Substitutions in a Nanobody Directed at a YraN Family Protein

The target is a YraN family protein from Candidatus Paracaedibacteraceae bacterium 'Lake Konstanz'.

Target sequence: MQGESVALAFLNLHGYHILAKRYRTPYGEIDIIARYETMIVCVEVKTRSTLNASLHAIQVRQQERIMNAYLHFIQSFPDYANDAVRFDVIVCAPNSKPLHIKNAFEANHD

Starting nanobody, numbered sequentially along the chain: QVQLVESGGGLVQVGGSLRLSCVVSGSKGRLLIMGWYRQAPGKRREMVADIILSGNAFYAGSVKGRFTISRDNAKKTSYLQMNNVKPEDTGVYYCRLISREIYWGQGTQVTVSS

A model of the two together, with the target as the first chain:
């Protein structure tokens, strides 16, 4: 998607190294897996018409799918199993800089 | 302050069983992923098992069919049931929590004797 290309460029610009794109497993998927210093960062990319933080929360089912995919990733690449991990969202909207929400799973969704 | 307290380690005979427990206290975030990692002398710490909030579990190939991870969300506790243990299971077992950050326990020694 166009949003993924924008998110990749944004991450590269801010010192992230891309490890995988569209990482898919039978139990879940991650749009972008990146490394920042020694931290693994799992990124969900959202495309919106405007940037609205209240609409960027990740639903519980999608959080579980991302976590499943992360666990499969470290099984496949065990060198990363001891690295810290963070689950982020990048929101892309036309004519706006991407909004990078770090630790997105801690947003309230009840 | 988040604390992870392991218990249940010790000496176990080859082919025997042992149950490890990890109790989380002080967490202010959701307990997203609870896990057990182990480190043998001279080796890197390796994943043994992870379990997500909904109860879906993942295992290292070397322990599949022998070990079972579970969690009790009300007690903020994870368990590692180790059955049919082998000498290569010897090591320090660390519980790991992914919540707002990653937290590690102090580790508990498991020694498999022949």

All structures and binding effects described here come from computation rather than measurement.

The first design combines Gly29Asn, Phe58Tyr and Arg96His. The binder's Phe58 packs against the target's Asn68, Leu71 and His72, while Gly29 grazes target Glu106 and Arg96 grazes Tyr70 and Ala81. This variant is predicted to perform far worse than the starting nanobody, which remains the current lead. No reliable binding arrangement emerges, so contacts cannot explain the loss.

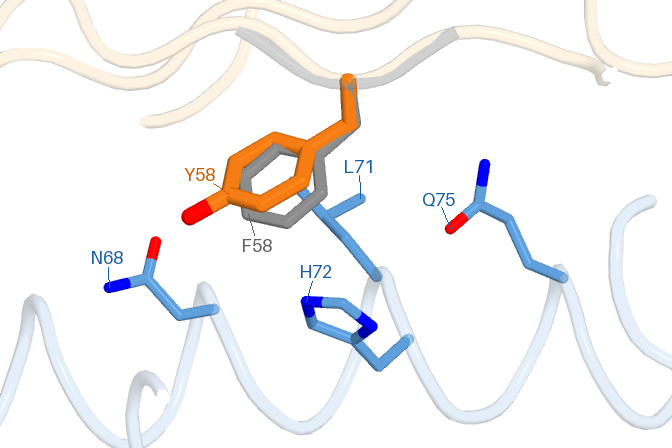
Phe58Tyr, overlaid on the earlier pose, by target Asn68, Leu71, His72 and Gln75, with the old side chain gray, the new one orange and target residues blue. Each close-up shows one of several predicted models, with close polar atoms joined by dashes; the discussion ignores those that don't recur across predictions.

The next design carries Gly29Asp, Tyr59Glu and Ile102Lys. Gly29 lies beside the target's Glu106, the Tyr59 backbone hydrogen-bonds to its Gln75, and Ile102 packs on its Ala84 and Val85. Predicted affinity is maintained, and the lead stands. Asp29 brings a like charge near Glu106, which loses its salt bridge to binder Arg100, and Glu59 makes no lasting contact. Lys102 bonds to the target's Asn82 backbone and packs on Asp83 and Ala84, perhaps offsetting these costs.

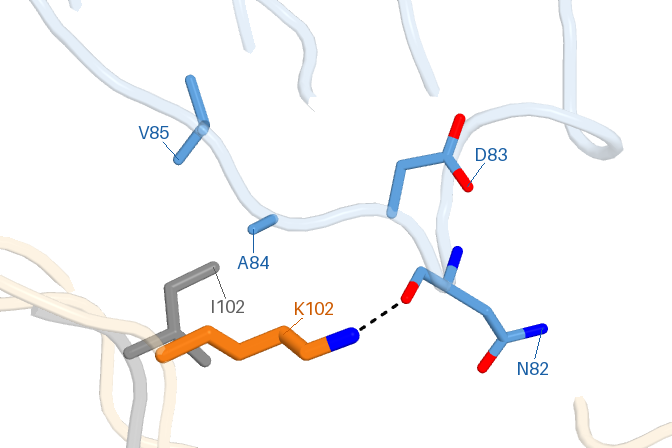
Ile102Lys with target residues Asn82 through Val85.

Asn56Thr and Ser99Ala alter residues that only brush the target's Asn68 and Glu106, respectively. The computed outcome is flat for binding, and neither is kept. Both replacements make the same marginal contacts, so there is probably little to gain or lose.

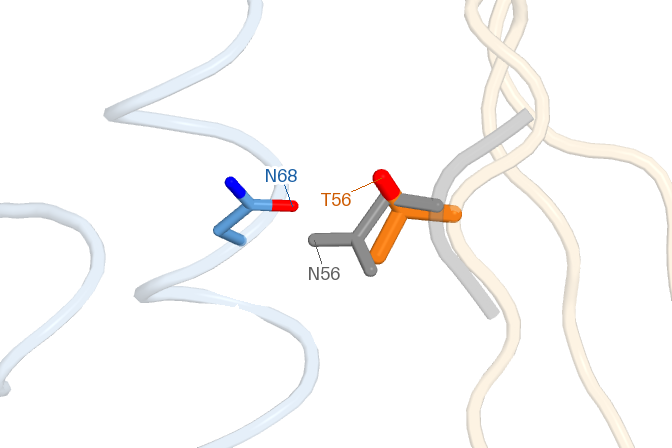
Asn56Thr beside target Asn68.

Arg30Tyr is paired with Ser54His. Arg30, in CDR1, hydrogen-bonds to the target's Gln63 and Phe105 backbone, while Ser54 just reaches its Glu64. The variant is predicted to be a much weaker binder than the current lead. His54 gains a hydrogen bond to Glu64, but Tyr30 rests on target Asn108 and Asp110 instead. Losing the bonds of the long, flexible arginine is a plausible cause.

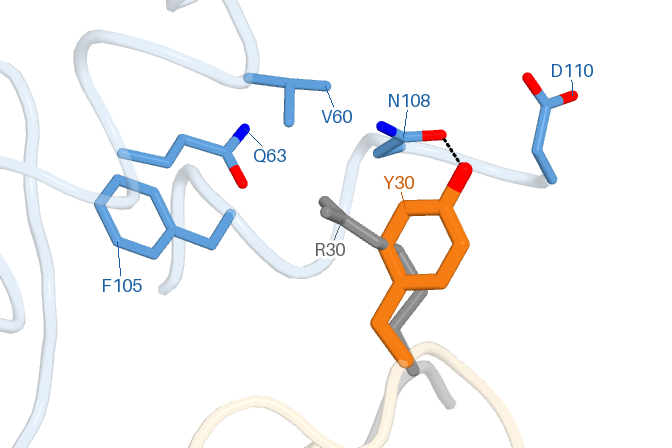
Arg30Tyr with target Val60, Gln63, Phe105, Asn108 and Asp110.

Another design joins Gly29Lys, Ile52Pro and Arg96Tyr. Ile52, in CDR2, packs on the target's Glu64, whereas Gly29 and Arg96 touch the target only lightly. The variant loses much of its predicted affinity and has no dependable pose. Proline may distort CDR2, but this is also the second large loss involving Arg96.

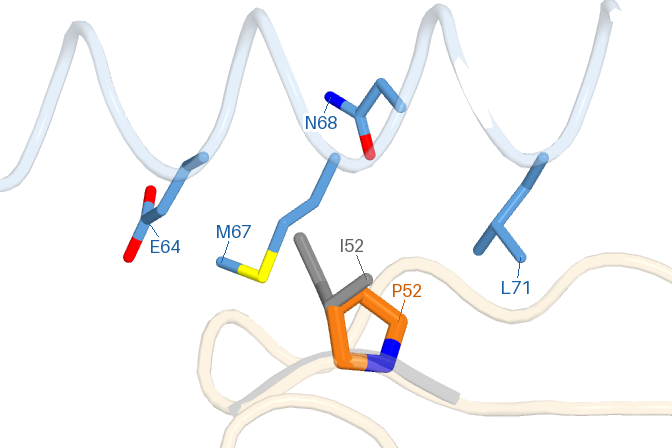
Ile52Pro, overlaid on the earlier pose, by target Glu64, Met67, Asn68 and Leu71.

Arg30Tyr and Ile52Pro are next combined with Ser54Arg, changing the residue bonded to the target's Gln63 and Phe105 and two that meet its Glu64. Modelled binding is greatly weakened. Tyr30 moves to target Val60 and His109, Pro52 packs on Leu71, and binder Tyr37 loses target Ala81. A new salt bridge from Arg54 to Glu64 apparently cannot compensate.

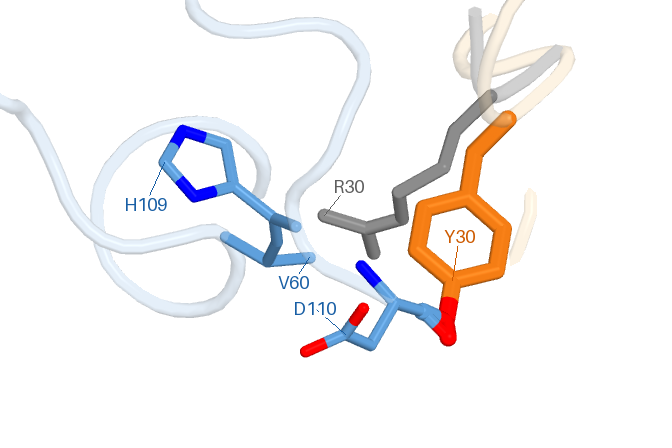
Arg30Tyr, with the old binder overlaid on the new pose, by target Val60, His109 and Asp110.

Arg30Lys, Ile52Phe and Tyr59Lys replace residues that contact the target's Gln63 and Phe105, Glu64, and Gln75, respectively. This design is predicted to perform far worse than the current lead, and it finds no reliable pose. Lysine keeps the charge of Arg30 without its branched hydrogen-bonding group, and phenylalanine adds bulk, but the cause remains unresolved.

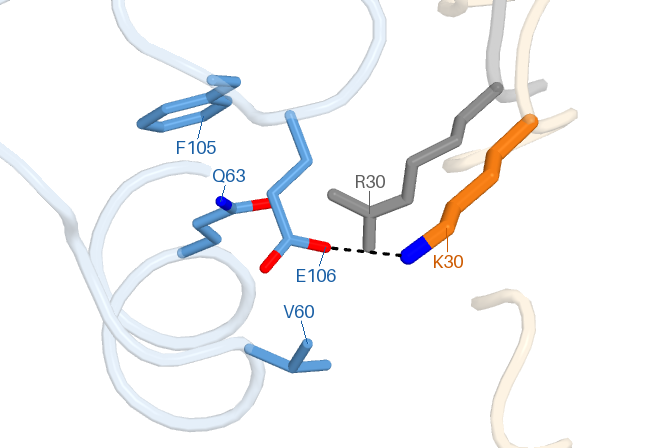
Arg30Lys with target Val60, Gln63, Phe105 and Glu106.

Ile102Leu alone changes a CDR3 residue that packs on the target's Ala84 and Val85. Predicted affinity increases greatly, and this design becomes the current lead. Leu102 packs on target Asn82 and Ala84. Elsewhere, binder Leu32 reaches target Phe87, while Arg96 hydrogen-bonds to target Tyr70 and Ile98 packs against it, although the backbone bonds of binder Arg45 and Tyr59 disappear. Moving the side-chain branch outward by one carbon may let the binder seat better on this hydrophobic surface.

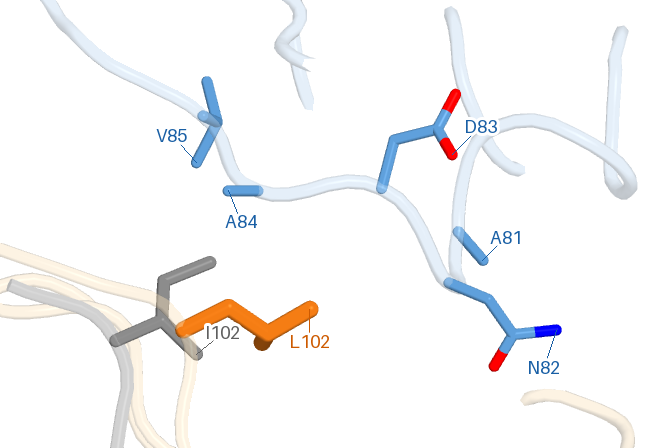
Ile102Leu with target residues Ala81 through Val85.

Leu53Ile and Ile98Val follow. Leu53 has no persistent target contact, and Ile98 packs on the target's Tyr70 and Val85. The computed outcome is positive for binding, and both substitutions enter the lead. Ile53 brushes target Met67, while the smaller Val98 keeps Val85 and gives up Tyr70. These contacts do not readily explain the gain.

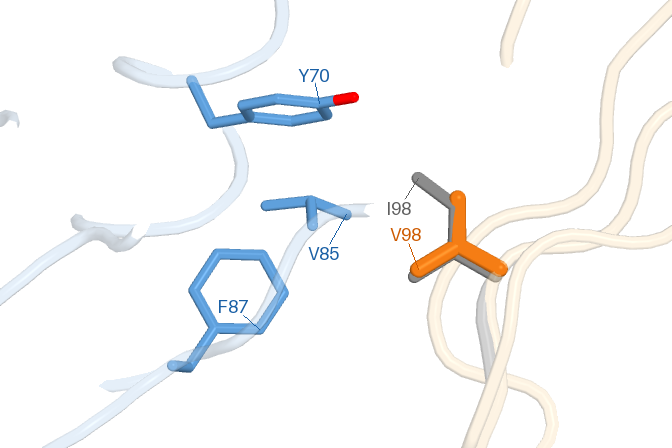
Ile98Val with target Tyr70, Val85 and Phe87.

Arg30Tyr is now paired with Asp50Tyr. In the lead, Arg30 bonds to the target's Gln63, Phe105 and Glu106, and Asp50 packs on its Leu71. The variant is expected to be a much weaker binder. Tyr50 packs on target Leu71 and Ile74, but Tyr30 only skims residues 107 to 109. The pose shifts, and despite some new contacts, binder Leu32 loses target Phe87 and Ile33 loses Tyr70. Either large ring could be displacing the binder.

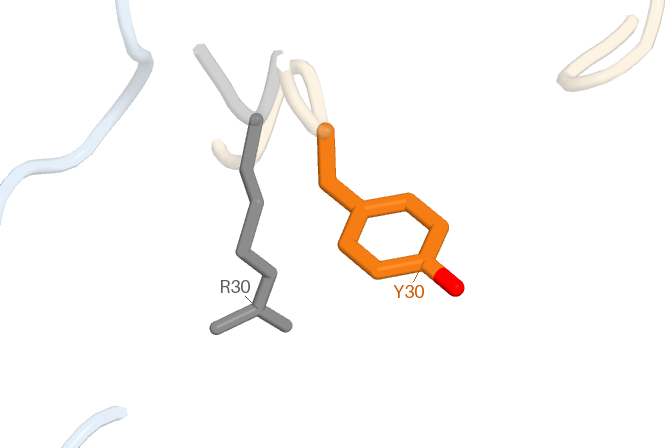
Arg30Tyr, with the old binder overlaid on the new pose and no target residue close enough to draw.

Leu32Ser, Ile33Ser and Ile53Ser change three aliphatic residues. Leu32 packs on the target's Met67, Phe87 and Phe105, Ile33 packs on Met67, Tyr70 and Leu71, and Ile53 grazes Met67. Predicted affinity falls sharply. Ser32 has no stable contact, Ser33 keeps only Met67, and binder Arg30 loses its hydrogen bonds. Serine is probably too small and polar to cover this patch, even though Ser53 bonds to target Glu64 and Val98 reaches Met67 and Phe87.

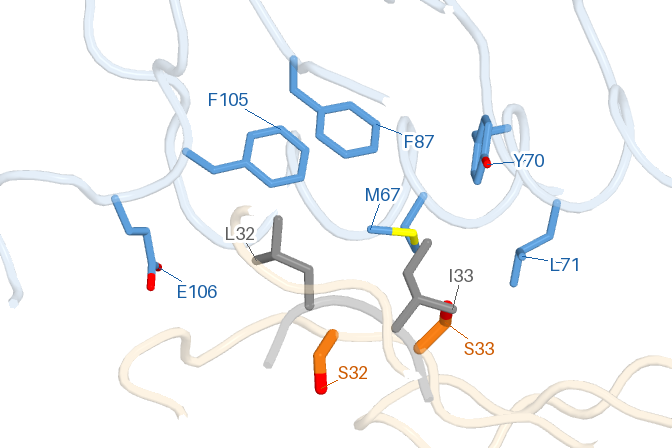
Leu32Ser and Ile33Ser with target Met67, Tyr70, Leu71, Phe87, Phe105 and Glu106.

Gly29Ser and Ile52Thr alter a residue grazing the target's Glu106 and one packing on its Glu64 and Met67. Modelled binding is essentially unchanged, and the lead stands. Ser29 hydrogen-bonds to Glu106, although binder Arg30 loses its own bond there. Thr52, branched like isoleucine, keeps the packing and adds a bond to Glu64. New polar bonds may merely repay the cost of displacing water.

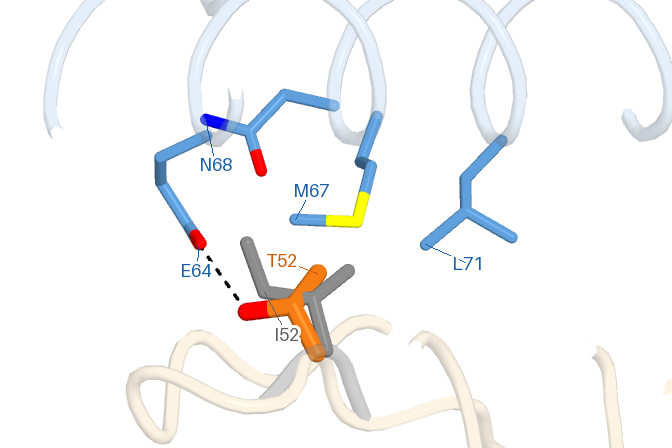
Ile52Thr with target Glu64, Met67, Asn68 and Leu71.

The next design contains Leu32Ser, Ile52Gln and Arg96Met. Leu32 and Ile52 both pack around the target's Met67, and Arg96 now bonds to its Tyr70 and Ala81 backbone. The variant is predicted to perform far worse than the current lead, with no trustworthy pose. Serine offers little hydrophobic surface and methionine cannot donate arginine's hydrogen bonds, so several causes are possible.

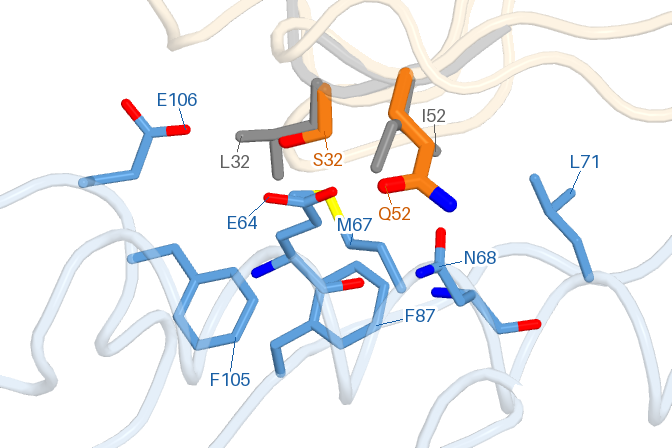
Ile52Gln and Leu32Ser, overlaid on the earlier pose, by target Glu64, Met67, Leu71, Phe87 and Phe105.

Ile52Thr, Asn56Thr and Leu102Thr come together. Ile52 packs on the target's Glu64 and Met67, Asn56 brushes Asn68, and Leu102 packs on Asn82 and Ala84. Predicted affinity increases, and all three enter the lead. Thr52 and Thr56 both hydrogen-bond to target Glu64, while Thr102 keeps Ala84 and bonds to the Val85 backbone. Binder Ile33 also reaches target Phe87, and Arg45 bonds to Asn82. Threonine's combination of methyl and hydroxyl groups may suit these partly polar sites, though no single substitution can be credited.

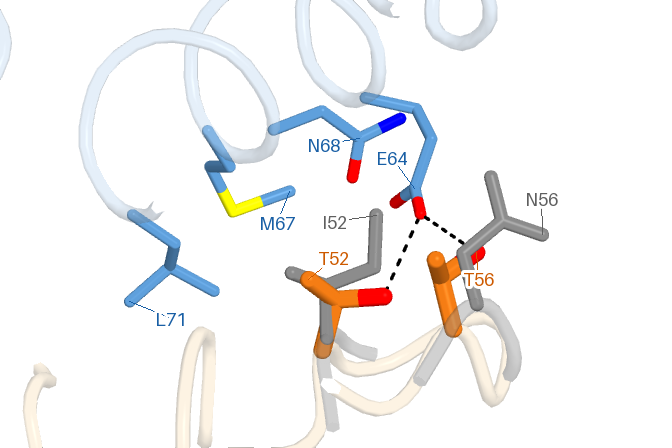
Ile52Thr and Asn56Thr with target Glu64, Met67, Asn68 and Leu71.

Thr56Asn and Thr102Lys replace the threonines bonded to the target's Glu64 and Val85 backbone. The computed outcome is strongly negative for binding. Asn56 still bonds to Glu64 and adds Asn68, but Lys102 packs only on target Asp83, and the new contacts of binder Ile33 and Arg45 vanish. Lysine is the likelier cause. It was tolerated in place of Ile102, but here it may disturb a better-fitted interface.

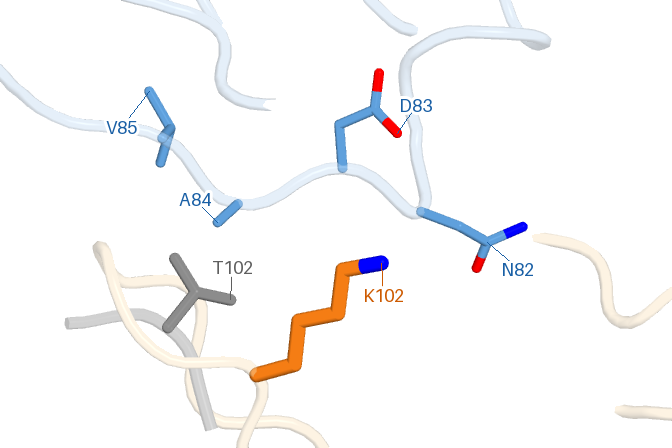
Thr102Lys with target residues Asn82 through Val85.

Thr52Tyr is paired with Arg100Lys. Thr52 bonds to the target's Glu64, while Arg100 packs on its Glu106 and makes a backbone bond to Asn103. The variant is predicted to be a much weaker binder than the current lead. Tyr52 packs on Glu64 and Met67 without the hydrogen bond, Lys100 keeps only Glu106, and binder Leu32 and Ile33 both lose target Phe87. The ring may hold CDR1 away from the target, although the lysine could contribute.

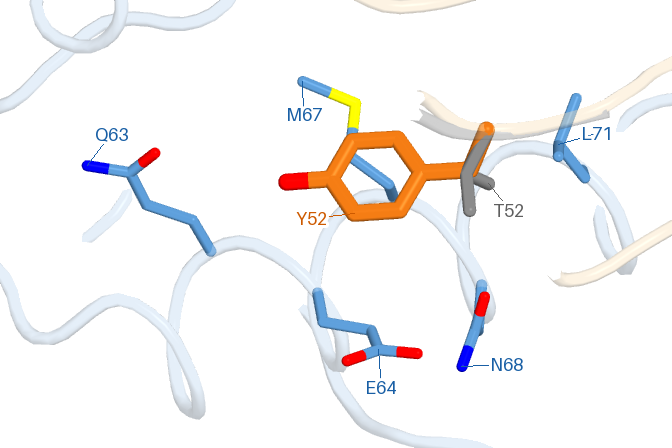
Thr52Tyr with target Gln63, Glu64, Met67, Asn68 and Leu71.

Ser54Asp alone changes a residue that packs on and hydrogen-bonds to the target's Glu64. The variant keeps its predicted affinity and is not adopted. Asp54 retains the packing but trades the bond for a nearby like charge. The contacts do not explain this tolerance, though binder Thr52 and Thr56 may satisfy Glu64 sufficiently.

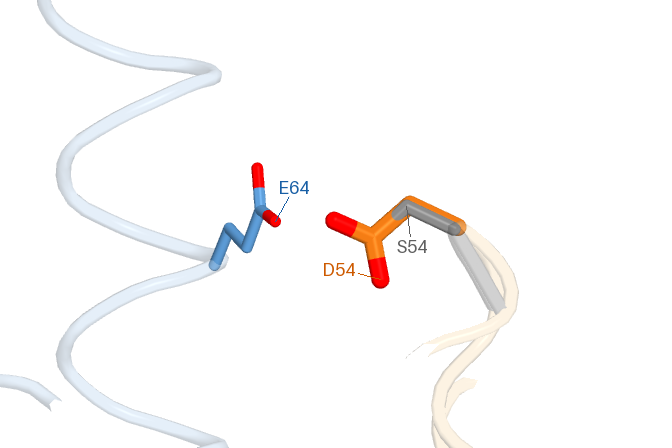
Ser54Asp beside target Glu64.

Thr56Leu alone replaces another hydrogen-bond partner of the target's Glu64. Modelled binding is left essentially unchanged, and the lead stands. Leu56 packs on target Asn68 instead, suggesting that this position accepts either polar or nonpolar contact.

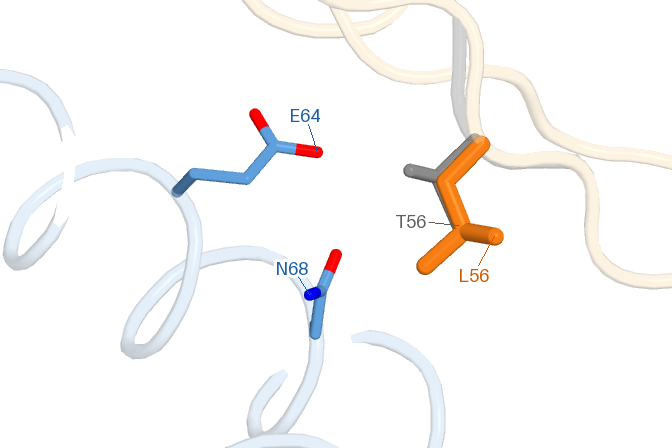
Thr56Leu with target Glu64 and Asn68.

The best design overall carries Ile52Thr, Leu53Ile, Asn56Thr, Ile98Val and Ile102Thr, the last reached by way of leucine. It has a confidently modelled interface and is predicted to bind far better than the starting nanobody.

Final sequence: QVQLVESGGGLVQVGGSLRLSCVVSGSKGRLLIMGWYRQAPGKRREMVADITISGTAFYAGSVKGRFTISRDNAKKTSYLQMNNVKPEDTGVYYCRLVSRETYWGQGTQVTVSS

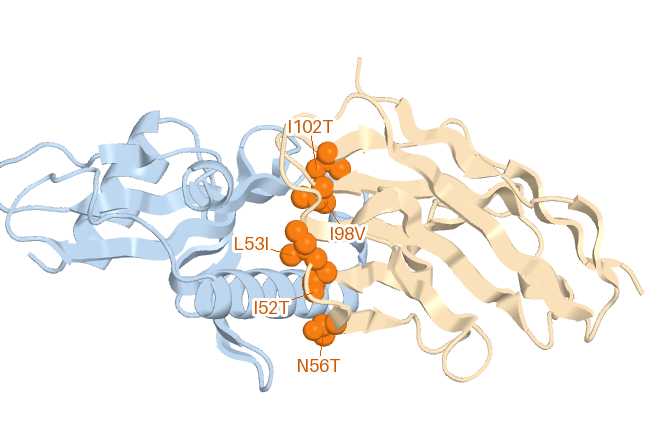
The whole final complex, with the target pale blue, the binder pale orange and side chains that differ from the start as orange spheres.

For this target, the predictions favor hydrophobic coverage of Met67, Tyr70, Leu71, Phe87 and Phe105 by the binder's Leu32 and Ile33, flanked by Phe58 on Leu71 and Val98 on Val85. They also favor keeping binder Arg30, which bonds to target Gln63 and the Phe105 backbone, and Arg96, which bonds to Tyr70. Every design replacing either arginine fares far worse, although always alongside other substitutions. Binder Arg44 and Arg45 add polar contacts to target Asp79 and Asn82, but were never varied.

Binder position 102, against the target's loop around Ala84, appears best served by leucine or threonine, and position 52, beside target Glu64, by a compact branched residue such as threonine or isoleucine. Positions 29, 54 and 56 tolerate some variation. The predictions argue against serine at 32 and 33, proline or aromatic rings at 52, and lysine at 102 in the improved interface, and they give little reason to add a hydrogen bond at the expense of the central hydrophobic packing.